# A nanobody against a Sphingobacterium NTF2 family protein

An aspartate on a helix marks this site on a nuclear transport factor 2 (NTF2) family protein from Sphingobacterium, offering its carboxylate just beyond a methionine and a glycine. All structures and binding outcomes here are computational predictions, and none has been measured.

Target sequence: MRTTLKTIAAALIMVTSLSSFASEKANPLKDVKSDMVIGSYVDAVTVGSIDLNKFLFADDFQYSNVNNNDRVGKKEYIKFLKANKGNKYDCKSSYEVLSQDGKVCVAKATMAFDNFTRVDYITLNQGKDGWKVSKVETTYP

Starting nanobody: QVQLQESGGGLVQAGGSLRLSCAASGNIDSIYWMGWYRQAPGKEREFVAAISRTGIPLYADSVKGRFTISRDNAKNTVYLQMNSLKPEDTAVYYCASIFEDYWGQGTQVTVSS

A model of the two together, with the target as the first chain:
């Protein structure tokens, strides 16, 4: 079984060049559309830690909150997501692609909670290992 | 382990509607994106629709505007509402977890002209 484009026959396999005996820990987001990466990011923010977090973010990822100048990198942001896990399935979430130009995608994700709304402006870049989130700028309008 | 069970397939006339259900059981907290694939005789299995755990949908171009995917997390069930059905929608429809590679057994949808 496998990555996103499932055909009749294929069980999962495998990026296997002969030089690689890595487990099934290959990046499951490698071949998916940017939309699925955006949605997986929204899941990570709203329900907390998920197994995909380590594949969502570029190594040079930067987070900022424009309301209070928080600036953090990938490892610290993932820790923050883990620390804030909880049942927030009731937020109303949506996204809009603001631009896509080749290997860069900018999206606006809106997460409406009972008494506030979080808006994340998300920059994604497509590299050899698929689409990854490289920047998030959070506002609370 | 996760088990996925489809229901709701059947025979319907063109222009009609049908609603598929996929109930998930087992260790479902590890599943985020769920969706539907379909396979017509002699053709490759193709993506139809998926929905994130928080309700963000994704559709294949061929079904956009006619099919609606939804998710009831309290019942651990994903639904595919299929409207304005066409004979080319005839296929076995499979529920799947997109990243975790769990699959249902499939349900037949047949659209007569």
């Amino acid at each position: 079984m496998r990555t996103t484009l499932k055909t009749i026959a294929a069980a999962l396999i495998m990026v296997t060049s002969l030089s690689s005996f890595a487990s099934e820990k290959a990046n499951p987001l490698k071949d998916v559309k940017s939309d699925m990466v955006i949605g997986s990011y929204v899941d990570a923010v709203t329900v907390g830690s998920i197994d995909l977090n380590k594949f969502l973010f570029a190594d040079d990822f930067q987070y900022s909150n424009v309301n209070n100048n928080d600036r953090v990198g990938k490892k610290e942001y993932i820790k923050f997501l883990k620390a804030n896990k909880g049942n927030k399935y009731d937020c109303k979430s949506s996204y809009e692609v603001l631009s896509q130009d080749g290997k860069v995608c900018v999206a606006k994700a809106t997460m409406a909670f009972d008494n506030f709304t979080r808006v994340d402006y998300i920059t994604l870049n497509q590299g050899k290992d698929g689409w990854k989130v490289s920047k998030v700028e959070t506002t609370y309008p | 382990q996760v088990q996925l069970q489809e229901s709701g397939g059947g025979l319907v006339q063109a222009g009609g509607s049908l609603r598929l259900s996929c109930a998930a059981s087992g260790n479902i907290d590890s599943i985020y994106w769920m969706g539907w694939y379909r396979q017509a005789p002699g053709k490759e299995r193709e993506f139809v629709a998926a929905i994130s755990r928080t309700g963000i949908p994704l559709y294949a171009d061929s079904v956009k505007g006619r099919f609606t995917i939804s998710r009831d997390n309290a019942k651990n069930t994903v639904y595919l509402q299929m409207n304005s059905l066409k004979p080319e929608d005839t296929a076995v429809y499979y529920c799947a977890s997109i990243f975790e590679d769990y699959w249902g057994q499939g349900t037949q949808v047949t659209v007569s002209s």

Numbering runs sequentially along each chain, without an antibody scheme. Initially, the nanobody's CDR2 hydrogen-bonds to that aspartate, Asp43, while CDR1 and CDR3 meet the target around Met36. Each round mutates the working design, the best nanobody so far, and is compared with it.

## The CDR3 edge and the CDR1 tryptophan

The first mutation, D101Y, is predicted to be neutral and is not kept. Asp101 in CDR3 only grazes the target's Arg2 and Lys6. The pose shifts with tyrosine, which merely brushes target Pro28, so one marginal contact replaces another.

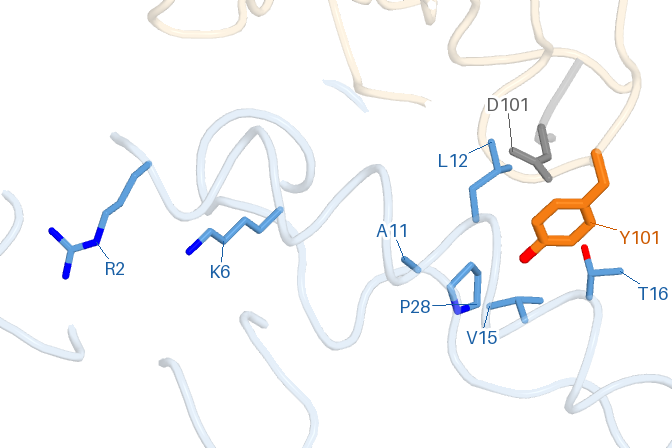
D101Y near target Arg2, Lys6 and Pro28, with the old side chain gray, the new one orange and target residues blue. The close-ups each come from a single predicted structure, whose polar contacts are dashed; the text counts only contacts that most of the models share.

W33I gives a predicted loss. Trp33 in CDR1 lies against target Met36 and Gly39 and hydrogen-bonds to Ser40, whereas the isoleucine variant cannot be placed reliably. Glycine leaves room for a broad ring on the helix, which isoleucine probably cannot fill.

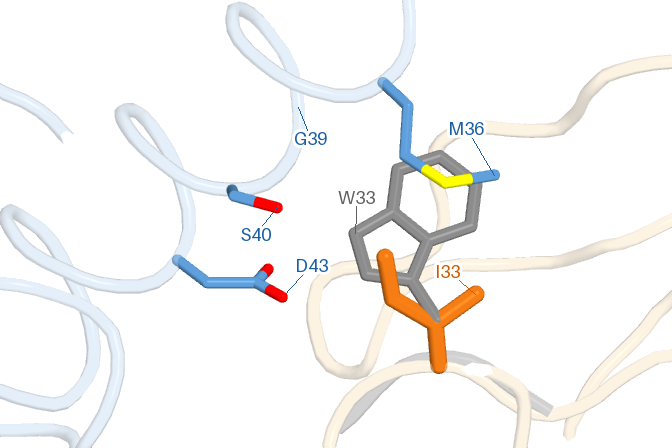
W33I laid onto the earlier pose, beside target Met36, Gly39 and Ser40.

W33N is also disfavored by the calculation, and its placement is uncertain. Asparagine can donate a hydrogen bond, but it is much shorter and lacks the indole's nonpolar face. Trp33 stays.

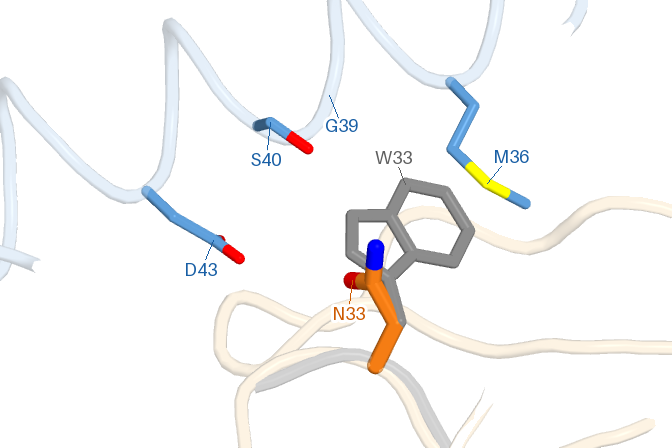
W33N laid onto the earlier pose, with target Met36, Gly39, Ser40 and Asp43.

## Around Asp43

With R53K, computed binding goes down. Arg53 in CDR2 bonds to target Asp43 through a backbone hydrogen bond, and both packs against and hydrogen-bonds to target Tyr89. The lysine variant has no dependable pose, suggesting that positive charge alone cannot replace the flat guanidinium group.

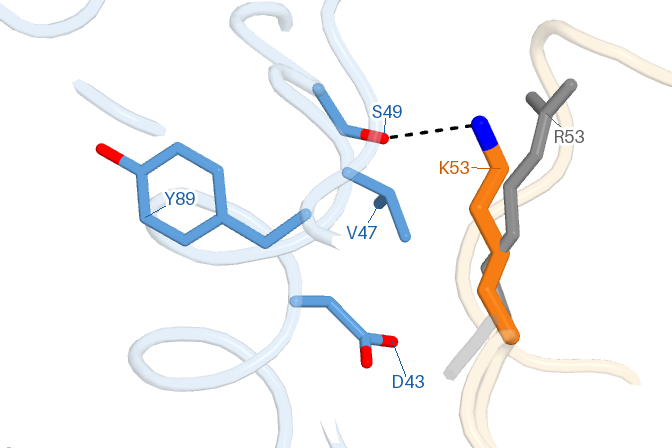
R53K with target Asp43, Val47 and Tyr89.

Y32R + D101L is predicted to destabilize the complex. The nanobody's Tyr32 skims target Asp43, Ser49 and Ile50, and its Asp101 is similarly peripheral. With no trustworthy model of the variant, the loss cannot be assigned to either mutation.

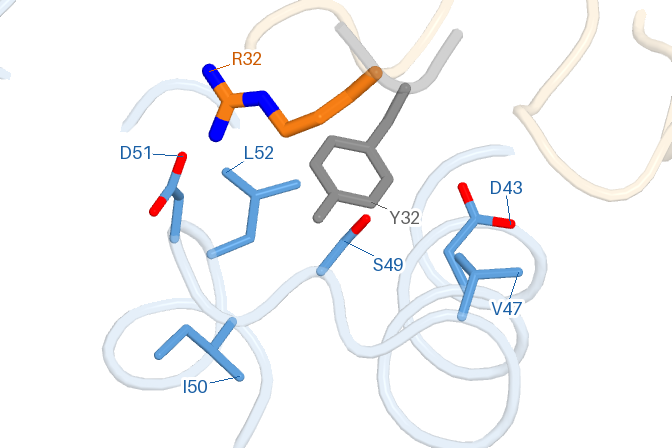
Y32R near target Asp43, Ser49, Ile50 and Leu52.

## The helix and its flanks

L58P is predicted to be deleterious. Leu58 in CDR2 only lightly touches target Asp35 and Met36, yet the variant does not settle convincingly on the target. Proline may distort the backbone as well as removing leucine's reach.

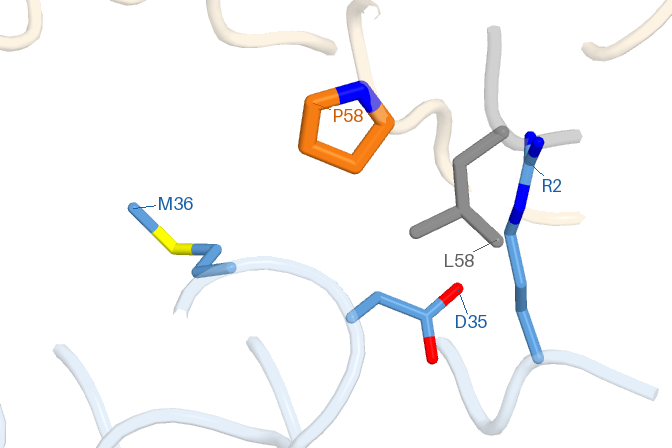
L58P near target Asp35 and Met36.

Computed binding also falls with T54N. The nanobody's Thr54 packs against target Asp43 and engages it through backbone and side-chain hydrogen bonds. The asparagine variant has no reliable placement, perhaps because an amide sits too far out to substitute for the hydroxyl.

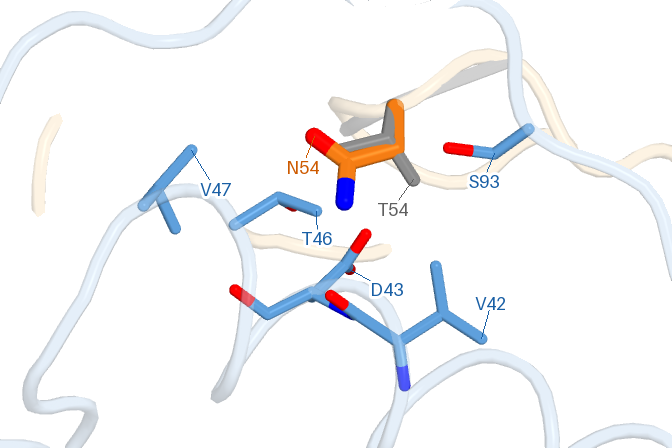
T54N laid onto the earlier pose, among target Val42, Asp43 and Thr46.

L58G brings a predicted loss and an unresolved pose. As with proline, leucine's contact with target Asp35 and Met36 is taken away. That faint contact hardly explains the results, so Leu58 may also support the nanobody's own structure.

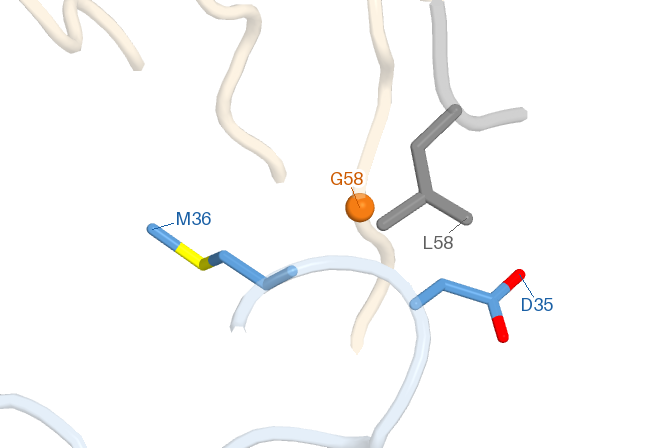
L58G beside target Asp35 and Met36.

The calculation disfavors I98V. Ile98 in CDR3 rests on target Met36, and shortening it by one carbon leaves the pose in doubt, possibly because the packing needs that reach. The starting sequence remains the working design.

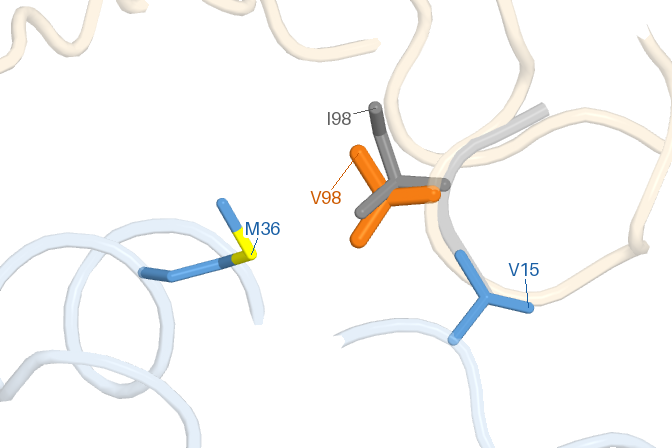
I98V with target Val15 and Met36.

Y32L produces a large predicted gain and becomes the working design. Where tyrosine skimmed the surface, Leu32 packs against target Ile50 and Leu52 in a shifted pose. A smaller, purely nonpolar side chain plausibly nestles more closely into this aliphatic patch.

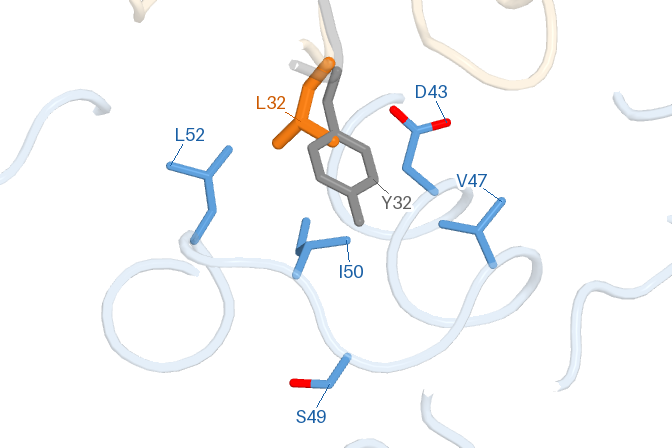
Y32L with target Asp43, Ser49, Ile50 and Leu52.

L58K + F99L is strongly disfavored by the calculation. In the working design, Leu58 now packs on target Asp35 and Met36, and Phe99 in CDR3 gathers target Pro28, Leu29, Val32, Met36 and Leu52. The variant cannot be positioned with confidence. Either the new charge or the missing ring could be responsible.

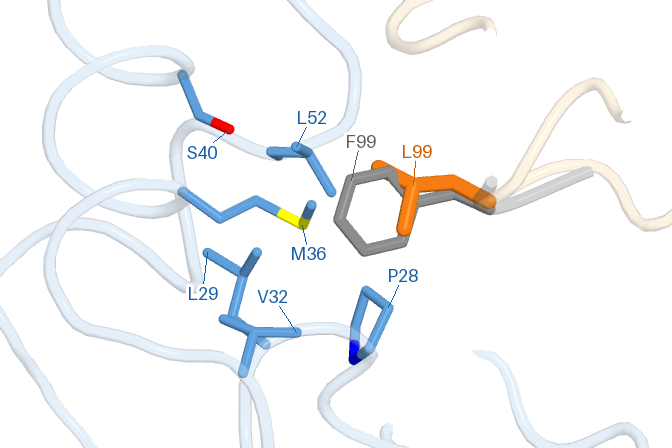
F99L laid onto the earlier pose, among target Pro28, Leu29, Val32, Met36 and Leu52.

With W33Y, computed binding drops sharply and no credible pose emerges. Tyrosine is aromatic and can hydrogen-bond, but its shape and donor position differ from tryptophan's. Together with isoleucine and asparagine, it suggests that the indole specifically suits covering target Met36 and Gly39 while reaching Ser40.

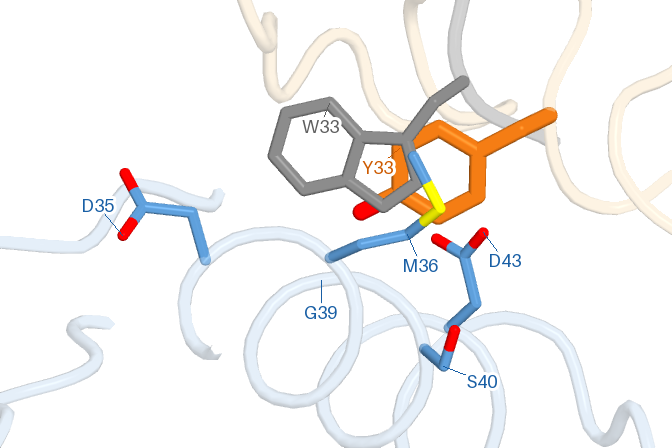
W33Y beside target Met36, Gly39 and Ser40.

## The CDR2 face and the CDR3 patch

R53Y + I56L is predicted to stabilize the complex, and both mutations are carried forward. The nanobody's Tyr53 keeps the backbone hydrogen bond to target Asp43 and adds packing on Val47. Its Leu56 retains target Ser93 and Tyr95, gives up Gly39, and picks up Val42 and Ser94, bridging helix and strand.

As the pose shifts, nanobody Ser52 settles against target Gly39 and nanobody Leu32 leaves target Leu52. Broader nonpolar packing may explain the gain, but neither mutation is tested alone.

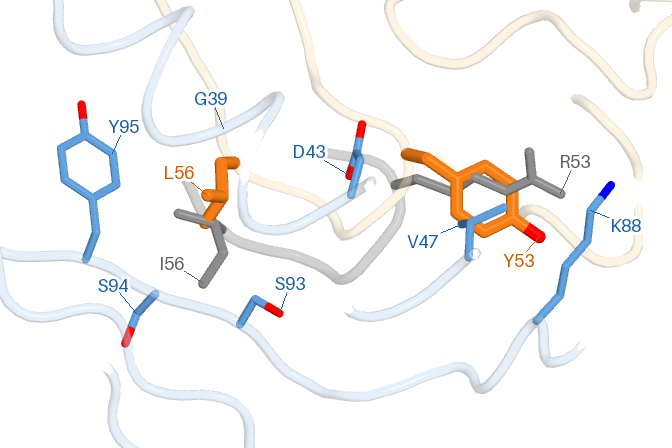
R53Y + I56L with target Asp43, Val47, Ser93, Ser94 and Tyr95.

F99Y causes a large predicted loss. The nanobody's ring still packs on target Pro28, Leu29, Met36 and Leu52, and it even gains a hydrogen bond to Ser40, so the contacts alone do not explain the result. The pose shifts, and accommodating a hydroxyl in this nonpolar patch may cost more than the bond returns.

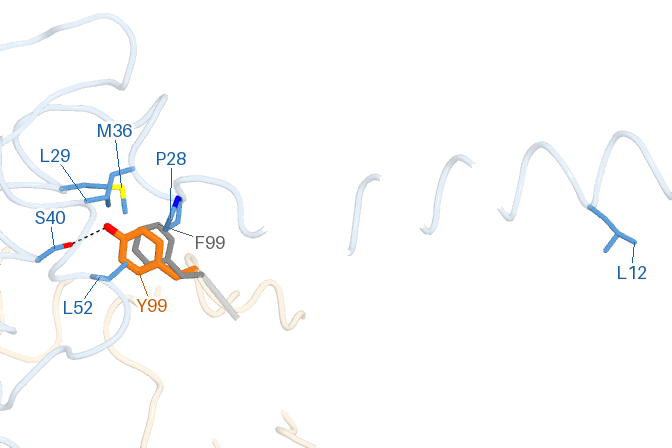
F99Y with target Pro28, Leu29, Met36, Ser40 and Leu52.

T54S is predicted to be beneficial and enters the working design. Serine preserves the hydrogen bonding to target Asp43, and trades threonine's packing on Val42 and Thr46 for a hydrogen bond to Thr46. In the adjusted pose, nanobody Leu56 regains target Gly39, and nanobody Pro57 makes a backbone hydrogen bond to target Tyr95. Dropping the methyl group seems to let CDR2 seat more closely while keeping the hydroxyl that asparagine lacked.

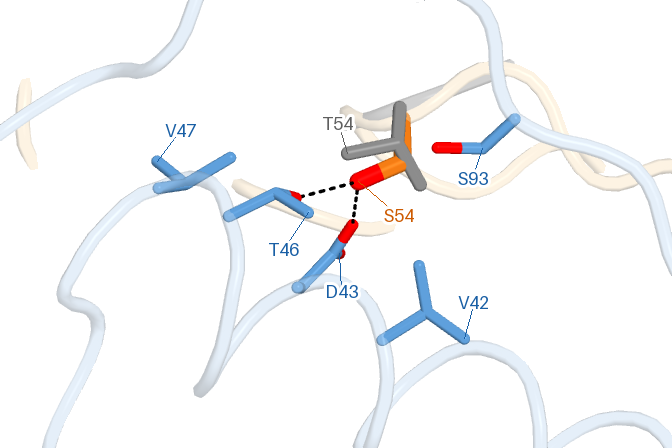
T54S with target Val42, Asp43 and Thr46.

F99Y, now on the Ser54 background, is again predicted to be strongly deleterious. Tyrosine keeps phenylalanine's contacts with target Pro28, Leu29 and Met36, adds Leu52 and bonds to Ser40. However, the pose moves, and CDR2 loses both Leu56's packing on target Gly39 and Pro57's bond to target Tyr95. The hydroxyl appears to disturb the wider fit, so Phe99 is retained.

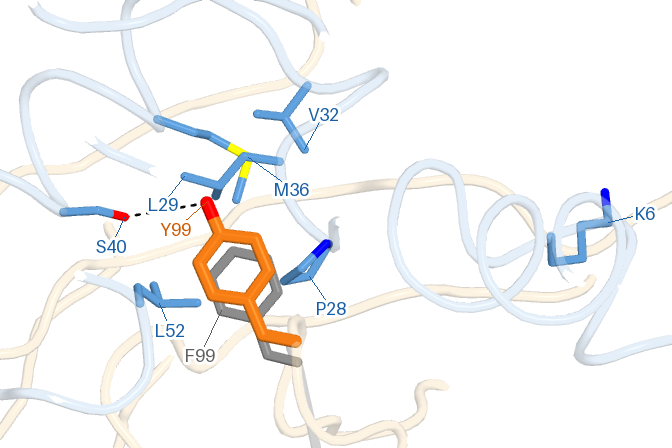
F99Y with target Pro28, Leu29, Met36, Ser40 and Leu52.

E100P is predicted to destabilize the complex and is not kept. Neither glutamate nor proline makes a steady target contact from this CDR3 position, yet the pose shifts and nanobody Pro57 loses its bond to target Tyr95. The effect is probably indirect, through a constrained backbone next to Phe99.

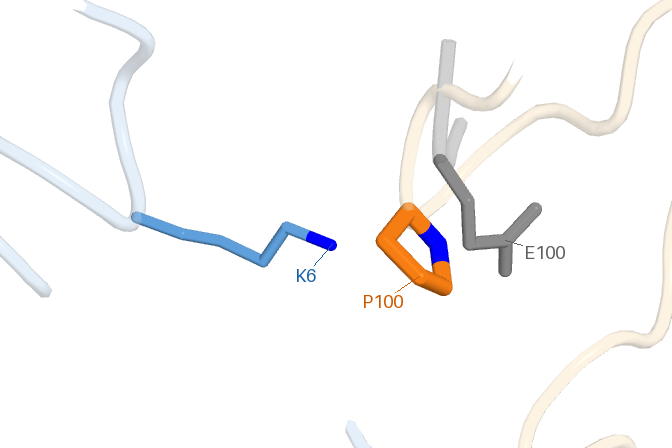
E100P with target Lys6.

## What the target asks of a binder

The best design carries Y32L + R53Y + T54S + I56L. It shows a large predicted gain over the start, and its interface is modelled with confidence.

Final nanobody: QVQLQESGGGLVQAGGSLRLSCAASGNIDSILWMGWYRQAPGKEREFVAAISYSGLPLYADSVKGRFTISRDNAKNTVYLQMNSLKPEDTAVYYCASIFEDYWGQGTQVTVSS

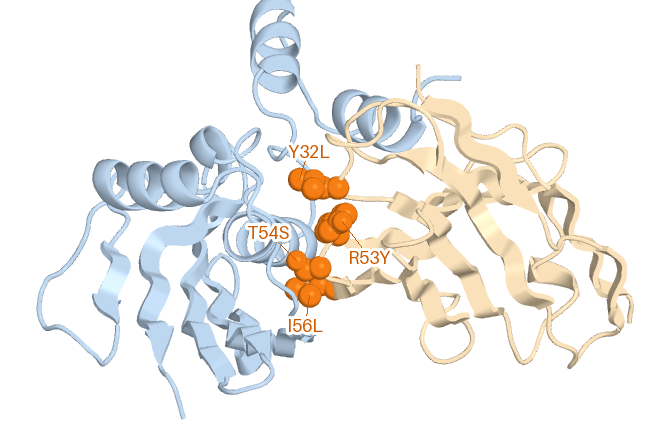
The final complex, with the target pale blue, the nanobody pale orange and the side chains that differ from the start as orange spheres.

The predictions favor a binder that covers the target helix with close-fitting nonpolar side chains and hydrogen-bonds around Asp43. In the nanobody, that means tryptophan at 33 over target Met36 and Gly39 and bonded to Ser40, isoleucine at 98 against Met36, and phenylalanine at 99 against Pro28, Leu29 and Met36. Leucine is preferred at 32, where it ends up on target Ser49, and at 58, against target Asp35.

In CDR2, they favor a small hydroxyl side chain at 54, with serine reaching target Asp43 and Thr46. Tyr53 and Leu56 are supported as a pair, the former on target Val47 and Lys88 and the latter spanning the helix and the Ser93 to Tyr95 strand.

The calculations argue against replacing Trp33, shortening Ile98, adding a hydroxyl to Phe99, or placing lysine at 53, asparagine at 54, glycine at 58, or proline at 58 or 100. An extra hydrogen bond appears worthwhile only when the rest of the interface stays seated.